Target, a bacterial YdhG-like domain-containing protein: MNLQEQIKEYITSQPEPKRSDMQELHRLIQEVMPACKLWFLDGKNSENKTVSNPNIGYGLHTIKYADGKTREFYQVGISANKTGISVYILGLNDKTYLAKAYGNKIGKASVTGYCIKFKTLKDINRDVLESAIRYGLEHKH

Starting nanobody binder, numbered sequentially along its chain: QLQLVESGGGLVQAGGSMRLSCAASRNYPFLSMGWHRQAPGKQRELVAKILLDDPDYADSVKGRFTISRDNTKNTVYLQMNSLKVEDTAVYYCAALDFLSFQEYWGQGTQVTVSS

A model of the two together, with the target as the first chain:
């Protein structure tokens, strides 16, 4: 199964309203990050057992280890969970910035250092979410 | 080579609070860190996990326990409030490699809640 089919299957497996919300987020993020690398992390270990929720990833972020080695990872990610949807924005230097800049404008969401978490997309302001993602893209380190 | 080291366990009275810490021996980009526990005669169960800074809890601890992490120190914390005798267990730190989903486990720390 190719990457696009894995993402489609993951989204279509979600109950409503998460299915429609994830579909809309997938479209929105690809508009913000056109032609970006896509990721699907299925959350399964080498024994094919689920040990984490799946993630859809977008773009490329380079992680540096203390020994100087590097590893690629996504820059923006989304994941469905029991209570809603999480949007991850990686590479931020200032862990307080998202909450301070967007927390009061985003709507009904929990905003932390790397994560915007909400029950349903209807509860949040999409323009503010887009602004938060664009901030992460422009200020990554 | 990569090690997880727990600290902060011990004896506490019911209703009390305790904070567990777990540090990775190297700066390693874990997707998830968390805590499991195993009570005498029971199977190991998930207590809490945190993906980046997105927490998830077992129903039995929601509202009483708080997981947090400091990515600059590769450290995860478990703040345990309103402790019950049923929380008595060995608590294990766990971490998950973000691409392979390889699991890493600590040696465990005993938490004992007395009535």
């Amino acid at each position: 199964m190719n990457l696009q089919e894995q993402i489609k299957e993951y989204i279509t497996s979600q109950p409503e309203p998460k299915r429609s919300d994830m579909q809309e987020l997938h479209r929105l993020i690809q508009e913000v990050m056109p032609a970006c690398k896509l990721w699907f992390l299925d959350g399964k270990n080498s024994e094919n057992k689920t040990v984490s929720n799946p993630n859809i990833g977008y773009g490329l972020h380079t992680i540096k280890y203390a020994d100087g080695k590097t590893r690629e990872f996504y820059q923006v990610g989304i994941s469905a969970n029991k209570t809603g949807i999480s949007v991850y924005i990686l590479g931020l230097n200032d862990k307080t910035y998202l909450a301070k800049a967007y927390g009061n404008k985003i709507g009904k969401a929990s905003v932390t250092g790397y994560c915007i978490k909400f029950k349903t997309l209807k509860d949040i302001n999409r323009d503010v979410l887009e602004s938060a993602i664009r901030y992460g893209l422009e200020h990554k380190h | 080579q990569l090690q997880l080291v727990e600290s902060g366990g011990g004896l506490v009275q019911a209703g009390g609070s305790m904070r567990l810490s777990c540090a990775a021996s190297r700066n390693y980009p874990f997707l998830s860190m968390g805590w499991h526990r195993q009570a005498p005669g029971k199977q190991r169960e998930l207590v809490a996990k945190i993906l980046l800074d997105d927490p998830d809890y077992a129903d039995s601890v929601k509202g009483r326990f708080t997981i947090s992490r400091d990515n600059t120190k590769n450290t995860v914390y478990l703040q345990m409030n309103s402790l019950k005798v049923e929380d008595t267990a060995v608590y294990y730190c766990a971490a998950l490699d973000f691409l392979s989903f390889q699991e890493y486990w600590g040696q465990g720390t005993q938490v004992t809640v007395s009535s």

Every structure and effect described here is predicted, and none comes from measurement.

## Mutant 1: Phe101

The starting design, the first template, receives glycine in place of Phe101, a CDR3 residue that lies against the target's Leu41, Gly43 to Asn45, Val51 and Ser52. Carrying this substitution, the binder is predicted to bind better, and it becomes the template.

Gly101 makes a backbone-to-backbone hydrogen bond with target Ser46, and binder Ser32 gains a hydrogen bond to target Ser52. Removing the ring probably lets CDR3 settle closer to this target loop.

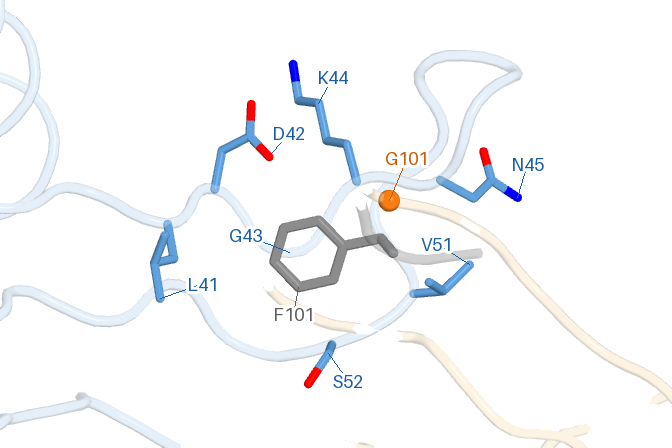
Glycine in place of Phe101 near target Leu41 to Asn45, with the old residue gray, the new one orange and the target blue. Only one of the repeated predictions is pictured each time, with dashes for its possible hydrogen bonds; a bond that most other predictions lack is treated as absent in the text.

## Mutant 2: Asp54 and Asp56

CDR2 takes arginine in place of Asp54 and asparagine in place of Asp56. Asp54 hydrogen-bonds to target Ser86 and Tyr88 and forms a salt bridge with target Lys117, while Asp56 only grazes target Asn53. With both substitutions in place, the modelled binder appears to underperform the template by far.

No reliable binding arrangement emerges. Charge reversal beside the lysine is a plausible cause, though this mutant cannot separate the two changes.

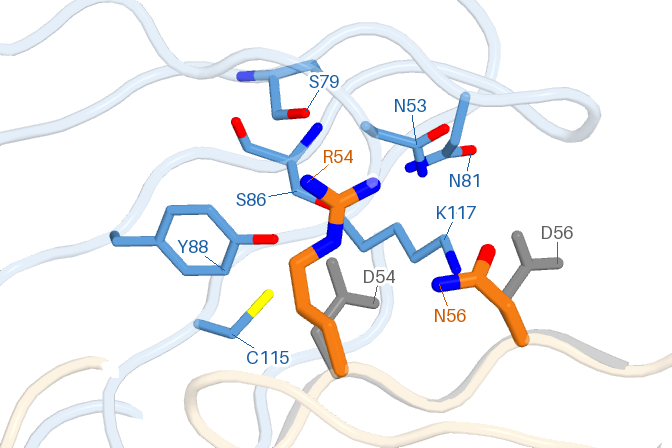
Arginine in place of Asp54 and asparagine in place of Asp56, overlaid on the template's pose near target Asn53, Tyr88 and Lys117.

## Mutant 3: Leu99

This mutant has aspartate in place of Leu99, which rests on target Arg71 and Phe73. The binder bearing it is expected to engage the target less tightly than the template does.

Asp99 forms a salt bridge with the arginine but leaves the phenylalanine. An ion pair apparently does not repay the lost nonpolar packing.

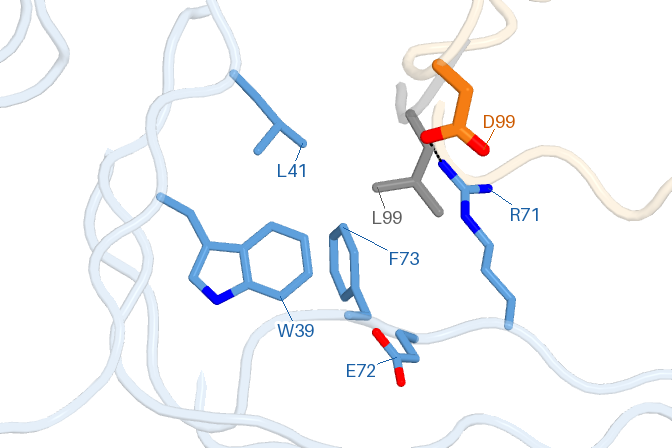
Aspartate in place of Leu99, beside target Trp39, Arg71 and Phe73.

## Mutant 4: Leu52 and Phe98

The substitutions are threonine in place of Leu52, which touches target Tyr88 and Leu90, and tyrosine in place of Phe98, which touches target Leu41, Ser52 and Asn55. For this mutant, predicted affinity relative to the template falls steeply.

The complex is too uncertain to show new contacts. Both changes add a hydroxyl where a nonpolar side chain is packed, so either could be responsible.

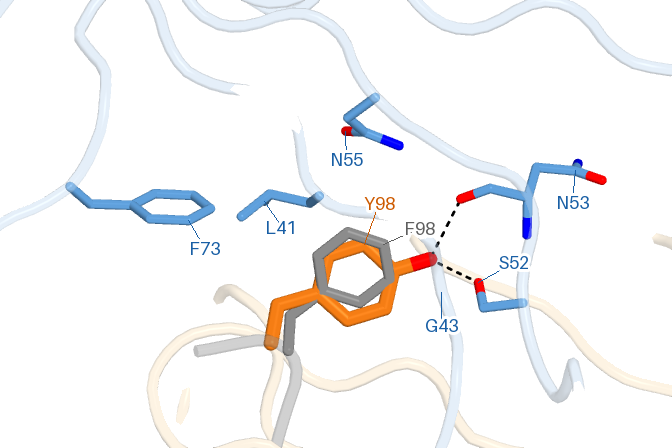
Tyrosine in place of Phe98, among target Leu41, Ser52, Asn55 and Phe73.

## Mutant 5: Asp53

Here the binder has phenylalanine in place of Asp53, whose backbone hydrogen-bonds to target Thr112. In this mutant, the computed interaction is greatly weakened compared with the template's.

The binder cannot be placed with confidence. A backbone contact alone does not explain the loss, but a large ring may fit poorly against the target's Thr112 to Tyr114 loop.

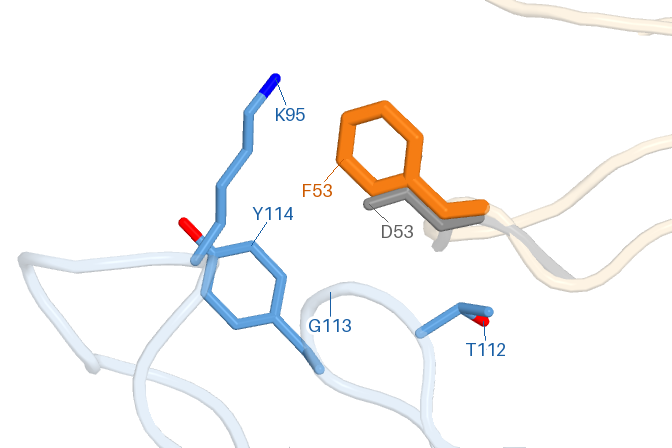
Phenylalanine in place of Asp53, near target Lys95 and Thr112 to Tyr114.

## Mutant 6: Asp54

Arginine in place of Asp54 now comes alone, removing the carboxylate that meets target Ser86, Tyr88 and Lys117. For this mutant, the predicted strength of binding shrinks to far below the template's.

Again there is no trustworthy pose, so this substitution is damaging without any change at binder Asp56. A long, positive side chain likely both crowds the site and repels the lysine.

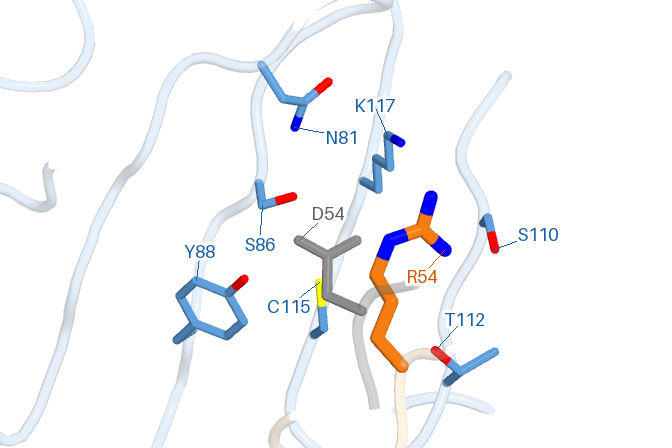
Arginine in place of Asp54, with target Ser86, Tyr88, Cys115 and Lys117.

## Mutant 7: Phe30

CDR1 takes isoleucine in place of Phe30, which contacts target Ile63, Phe73 and Leu90. Carrying Ile30, the binder is predicted to bind better than the template, and the substitution is kept alongside Gly101.

Ile30 still meets target Ile63 and Phe73 but no longer reaches Leu90. The contacts do not account for the gain; a compact branched side chain may simply fit this nonpolar patch more easily.

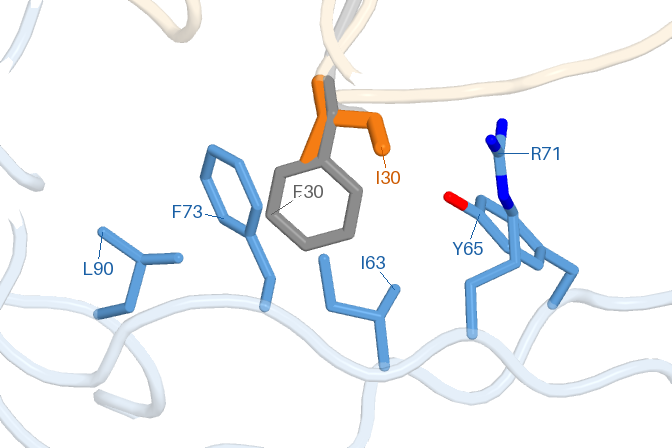
Isoleucine in place of Phe30, beside target Ile63, Phe73 and Leu90.

## Mutant 8: Phe98

Next is methionine in place of Phe98, whose ring now sits among target Leu41, Gly43, Ser52, Asn55 and Phe73. With Met98 in place, the modelled binder appears to outbind the template, and so replaces it.

Of those partners, Met98 keeps only Leu41, so broader contact is not the reason. Perhaps a flexible nonpolar chain fills the space with less strain than a rigid ring.

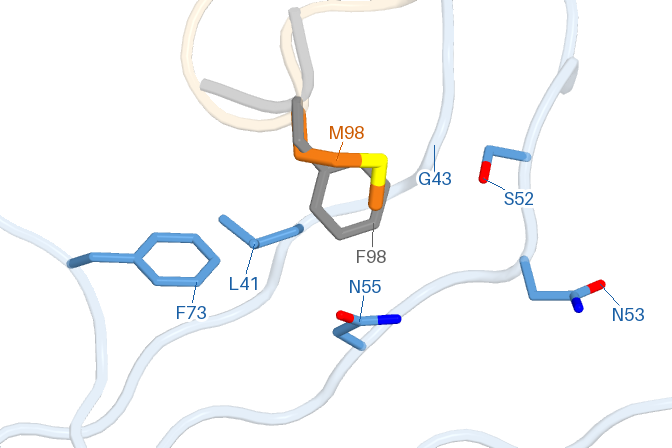
Methionine in place of Phe98, near target Leu41, Ser52 and Phe73.

## Mutant 9: Leu99

This mutant has isoleucine in place of Leu99, currently in contact with target Trp39, Leu41, Arg71 and Phe73. The binder bearing it is predicted to engage the target about as tightly as the template does, and the template stands.

Ile99 retains only target Phe73. Taken with the aspartate result, this suggests that nonpolar contact with that ring matters more than exact shape.

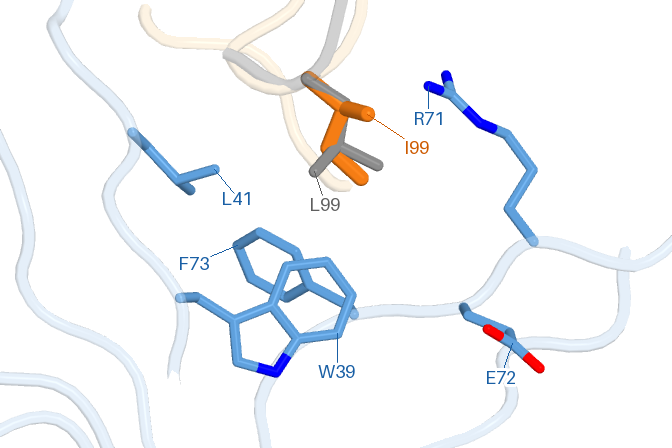
Isoleucine in place of Leu99, with target Trp39, Leu41, Arg71 and Phe73.

## Mutant 10: Tyr28 and Ser100

The binder takes tryptophan in place of Tyr28, which leans on target Tyr65, and tyrosine in place of Ser100, which hardly reaches target Arg71. For this mutant, computed affinity relative to the template falls sharply.

Trp28 finds no lasting partner, and Tyr100 remains marginal. Binder Ile30 loses target Arg71, and binder Leu99 loses target Leu41. Added bulk may disturb neighbouring packing, but neither substitution can be singled out.

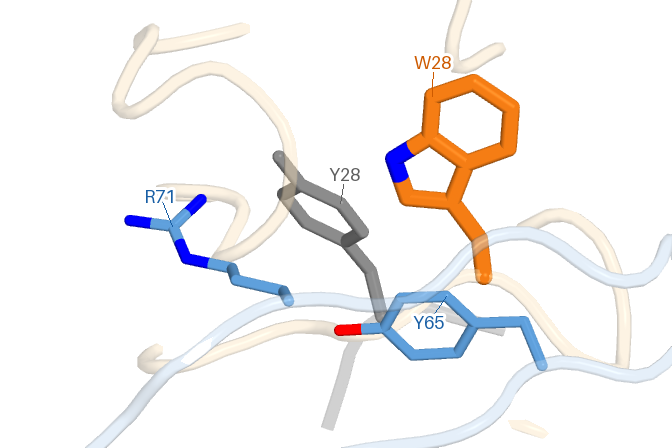
Tryptophan in place of Tyr28, near target Tyr65 and Arg71.

## Mutant 11: Leu51

CDR2 receives valine in place of Leu51, which lies against target Tyr88. In this mutant, the predicted interaction is weakened relative to the template's.

Val51 only brushes the ring, and binder Asp53 trades its side-chain hydrogen bonds to target Thr112 and Gly113 for a backbone bond to Thr112. Valine is probably too short to fill the space.

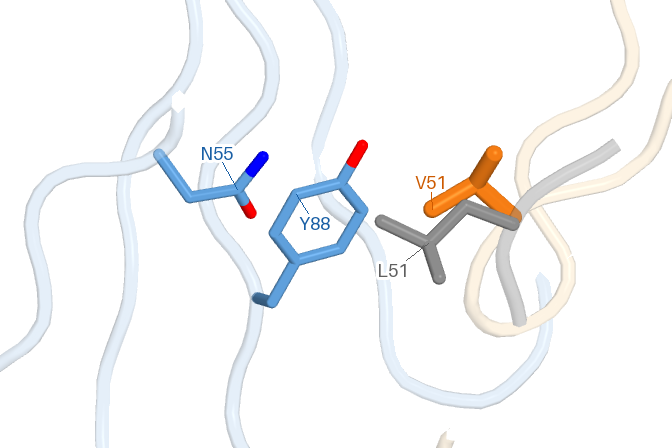
Valine in place of Leu51, beside target Asn55 and Tyr88.

## Mutant 12: Pro29

The substitution is phenylalanine in place of Pro29, which touches target Ile63 and Tyr65. For this mutant, the modelled strength of binding persists at about the same level, and the template is unchanged.

Phe29 reaches target Tyr114 instead, while binder Ile30 loses target Arg71. The gained and lost contacts may roughly cancel.

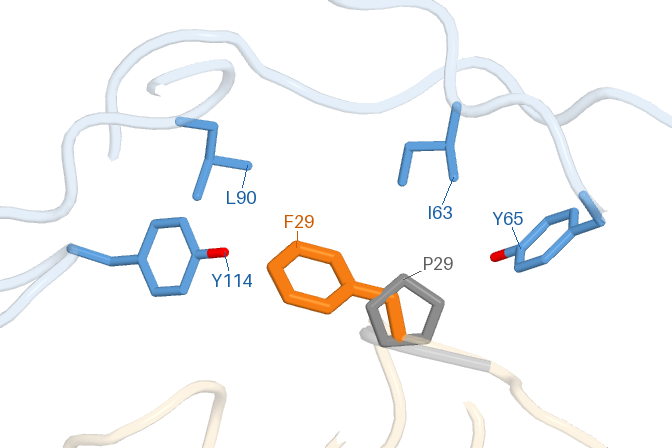
Phenylalanine in place of Pro29, among target Ile63, Tyr65 and Tyr114.

## Mutant 13: Gly101

This mutant has serine in place of Gly101, whose backbone bonds to that of target Ser46. Carrying Ser101, the binder is expected to bind like the template, and glycine stays.

Ser101 hydrogen-bonds to the backbone of target Lys44 and contacts target Asn45, suggesting that either small residue suits this loop. Binder Leu51 loses target Tyr88 and binder Asp53 loses its bonds to target Thr112 and Gly113, without evident net cost.

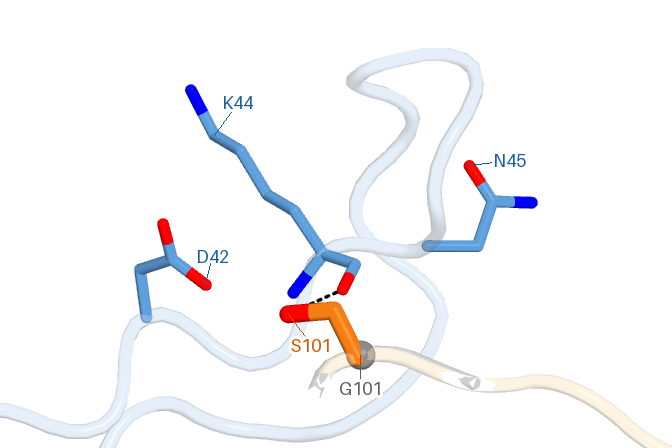
Serine in place of Gly101, near target Asp42, Lys44 and Asn45.

## Mutant 14: Pro29

Glutamate in place of Pro29 puts a charge where the proline meets target Ile63 and Tyr65. With Glu29 in place, the modelled binder appears to match the template, which is retained.

Glu29 keeps the isoleucine contact, and binder Arg26 gains a salt bridge with target Asp67. The position seems tolerant of very different side chains, perhaps because it is partly exposed.

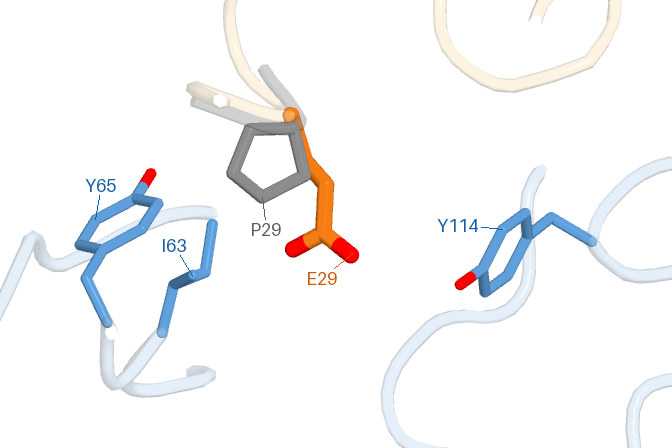
Glutamate in place of Pro29, with target Ile63, Tyr65 and Tyr114.

## Mutant 15: Tyr28 and Pro29

CDR1 takes isoleucine in place of Tyr28 and phenylalanine in place of Pro29. Both old residues touch target Tyr65, and the proline also meets target Ile63. The binder bearing the pair is predicted to engage the target more tightly than the template does, and both are carried forward.

Ile28 has no stable target contact, Phe29 spans target Ile63 and Tyr114, and binder Asn27 now rests on target Tyr65. Binder Arg26 also no longer sits near the like charge of target Lys69. Since Phe29 alone is neutral, the gain seems to need Ile28, which may reshape the loop by itself or with its neighbour.

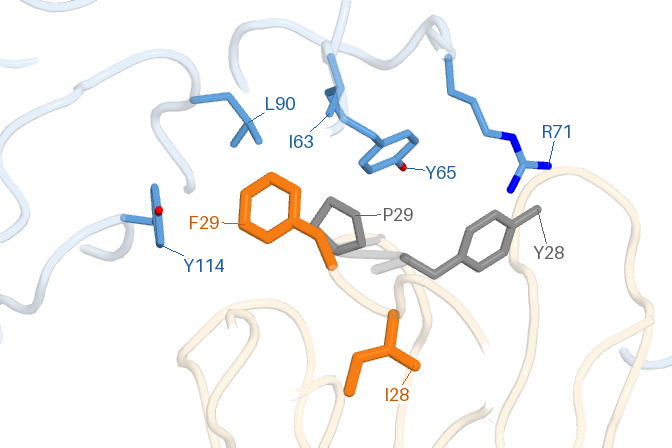
Isoleucine in place of Tyr28 and phenylalanine in place of Pro29, near target Ile63, Tyr65 and Tyr114.

## Mutant 16: Leu51

Here the binder has aspartate in place of Leu51, a packing partner of target Tyr88. For this mutant, predicted affinity relative to the template falls.

Asp51 only skims target Ser52 and Tyr88. Binder Lys49 loses its hydrogen bond to target Asn53, and binder Leu52 loses target Tyr114. Like valine, aspartate is probably a poor filler here, and its charge is costly to bury.

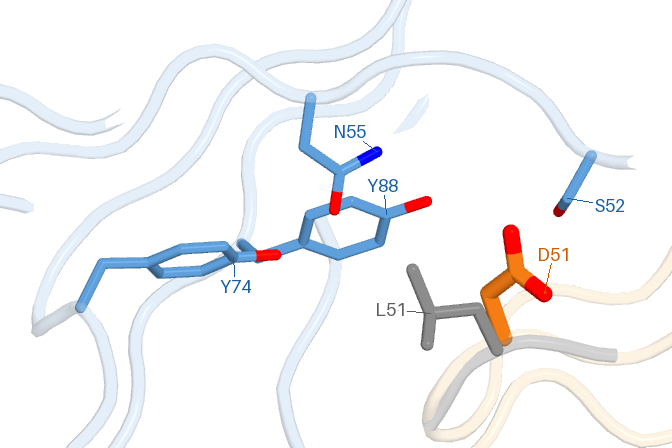
Aspartate in place of Leu51, beside target Ser52, Asn55 and Tyr88.

## Mutant 17: Asp54

Glutamate in place of Asp54 lengthens the side chain that hydrogen-bonds to target Ser86 and Tyr88 and pairs with target Lys117. In this mutant, the computed interaction is greatly weakened compared with the template's.

Glu54 keeps the salt bridge but loses the hydrogen bonds, and binder Leu51 and Asp53 also lose contacts. Charge alone seems insufficient: the carboxylate probably has to sit at aspartate's reach.

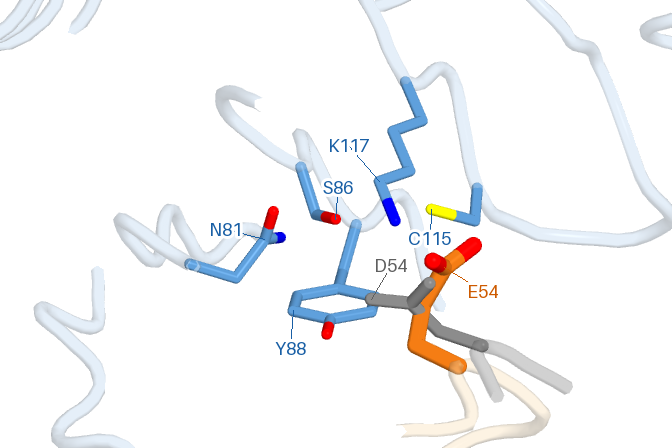
Glutamate in place of Asp54, with target Ser86, Tyr88 and Lys117.

## Mutant 18: Leu52

This mutant has aspartate in place of Leu52, which nestles among target Tyr88, Leu90 and Tyr114. Its predicted strength of binding shrinks to far below the template's.

Asp52 forms a salt bridge with target Lys95 and a hydrogen bond to the backbone of target Tyr114, but leaves Tyr88 and Leu90. Binder Asp53 also pairs with that lysine and gives up its hydrogen bonds to target Thr112 through Tyr114. The new polar contacts likely cannot offset the lost packing and bonding.

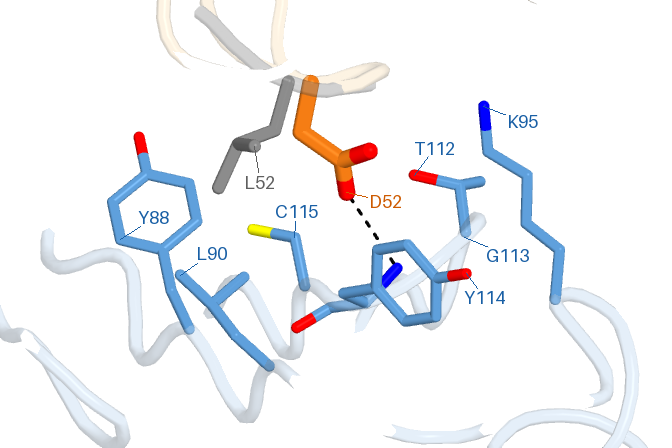
Aspartate in place of Leu52, among target Tyr88, Leu90, Lys95 and Tyr114.

## Overall best design

The best design is mutant 15, which differs from the start by Ile28, Phe29, Ile30, Met98 and Gly101. It is predicted to bind far better than the starting nanobody, with a confidently modelled interface.

Final sequence: QLQLVESGGGLVQAGGSMRLSCAASRNIFILSMGWHRQAPGKQRELVAKILLDDPDYADSVKGRFTISRDNTKNTVYLQMNSLKVEDTAVYYCAALDMLSGQEYWGQGTQVTVSS

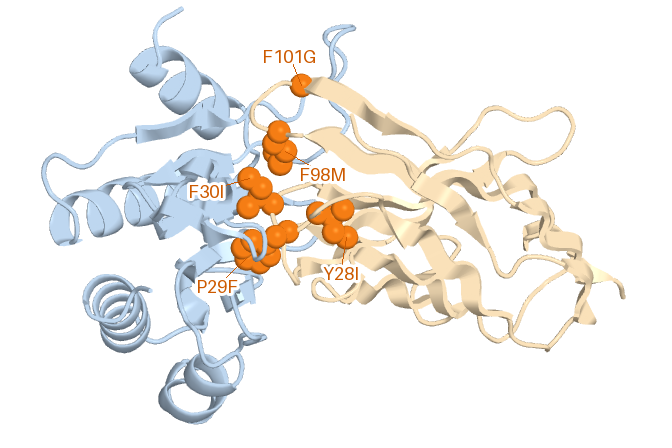
The whole final complex, with the target pale blue, the binder pale orange and the side chains that differ from the start as orange spheres.

## What the target wants

In the binder's CDR2, the predictions favor keeping Asp54, facing target Ser86, Tyr88 and Lys117, where both charge and length appear to count. They favor leucine at 51 and 52, around target Tyr88, and aspartate over a bulky ring at 53, along the target's Thr112 to Tyr114 loop.

In CDR1 and CDR3, they favor medium-sized nonpolar side chains: Ile30 against target Ile63 and Phe73, Met98 against target Leu41, and leucine or isoleucine at 99 against target Phe73. Binder position 101 does best with glycine or serine, which can hydrogen-bond to the target's backbone. Position 29 is permissive, with phenylalanine part of a gain only when Ile28 accompanies it.

The predictions argue against phenylalanine at binder positions 30, 53, 98 and 101, valine at 51, and arginine or glutamate at 54. They also disfavor Thr52 with Tyr98 and Trp28 with Tyr100, each tested only as a pair. Aspartate in place of the binder's Leu51, Leu52 or Leu99 lowers predicted binding, even where it creates a salt bridge.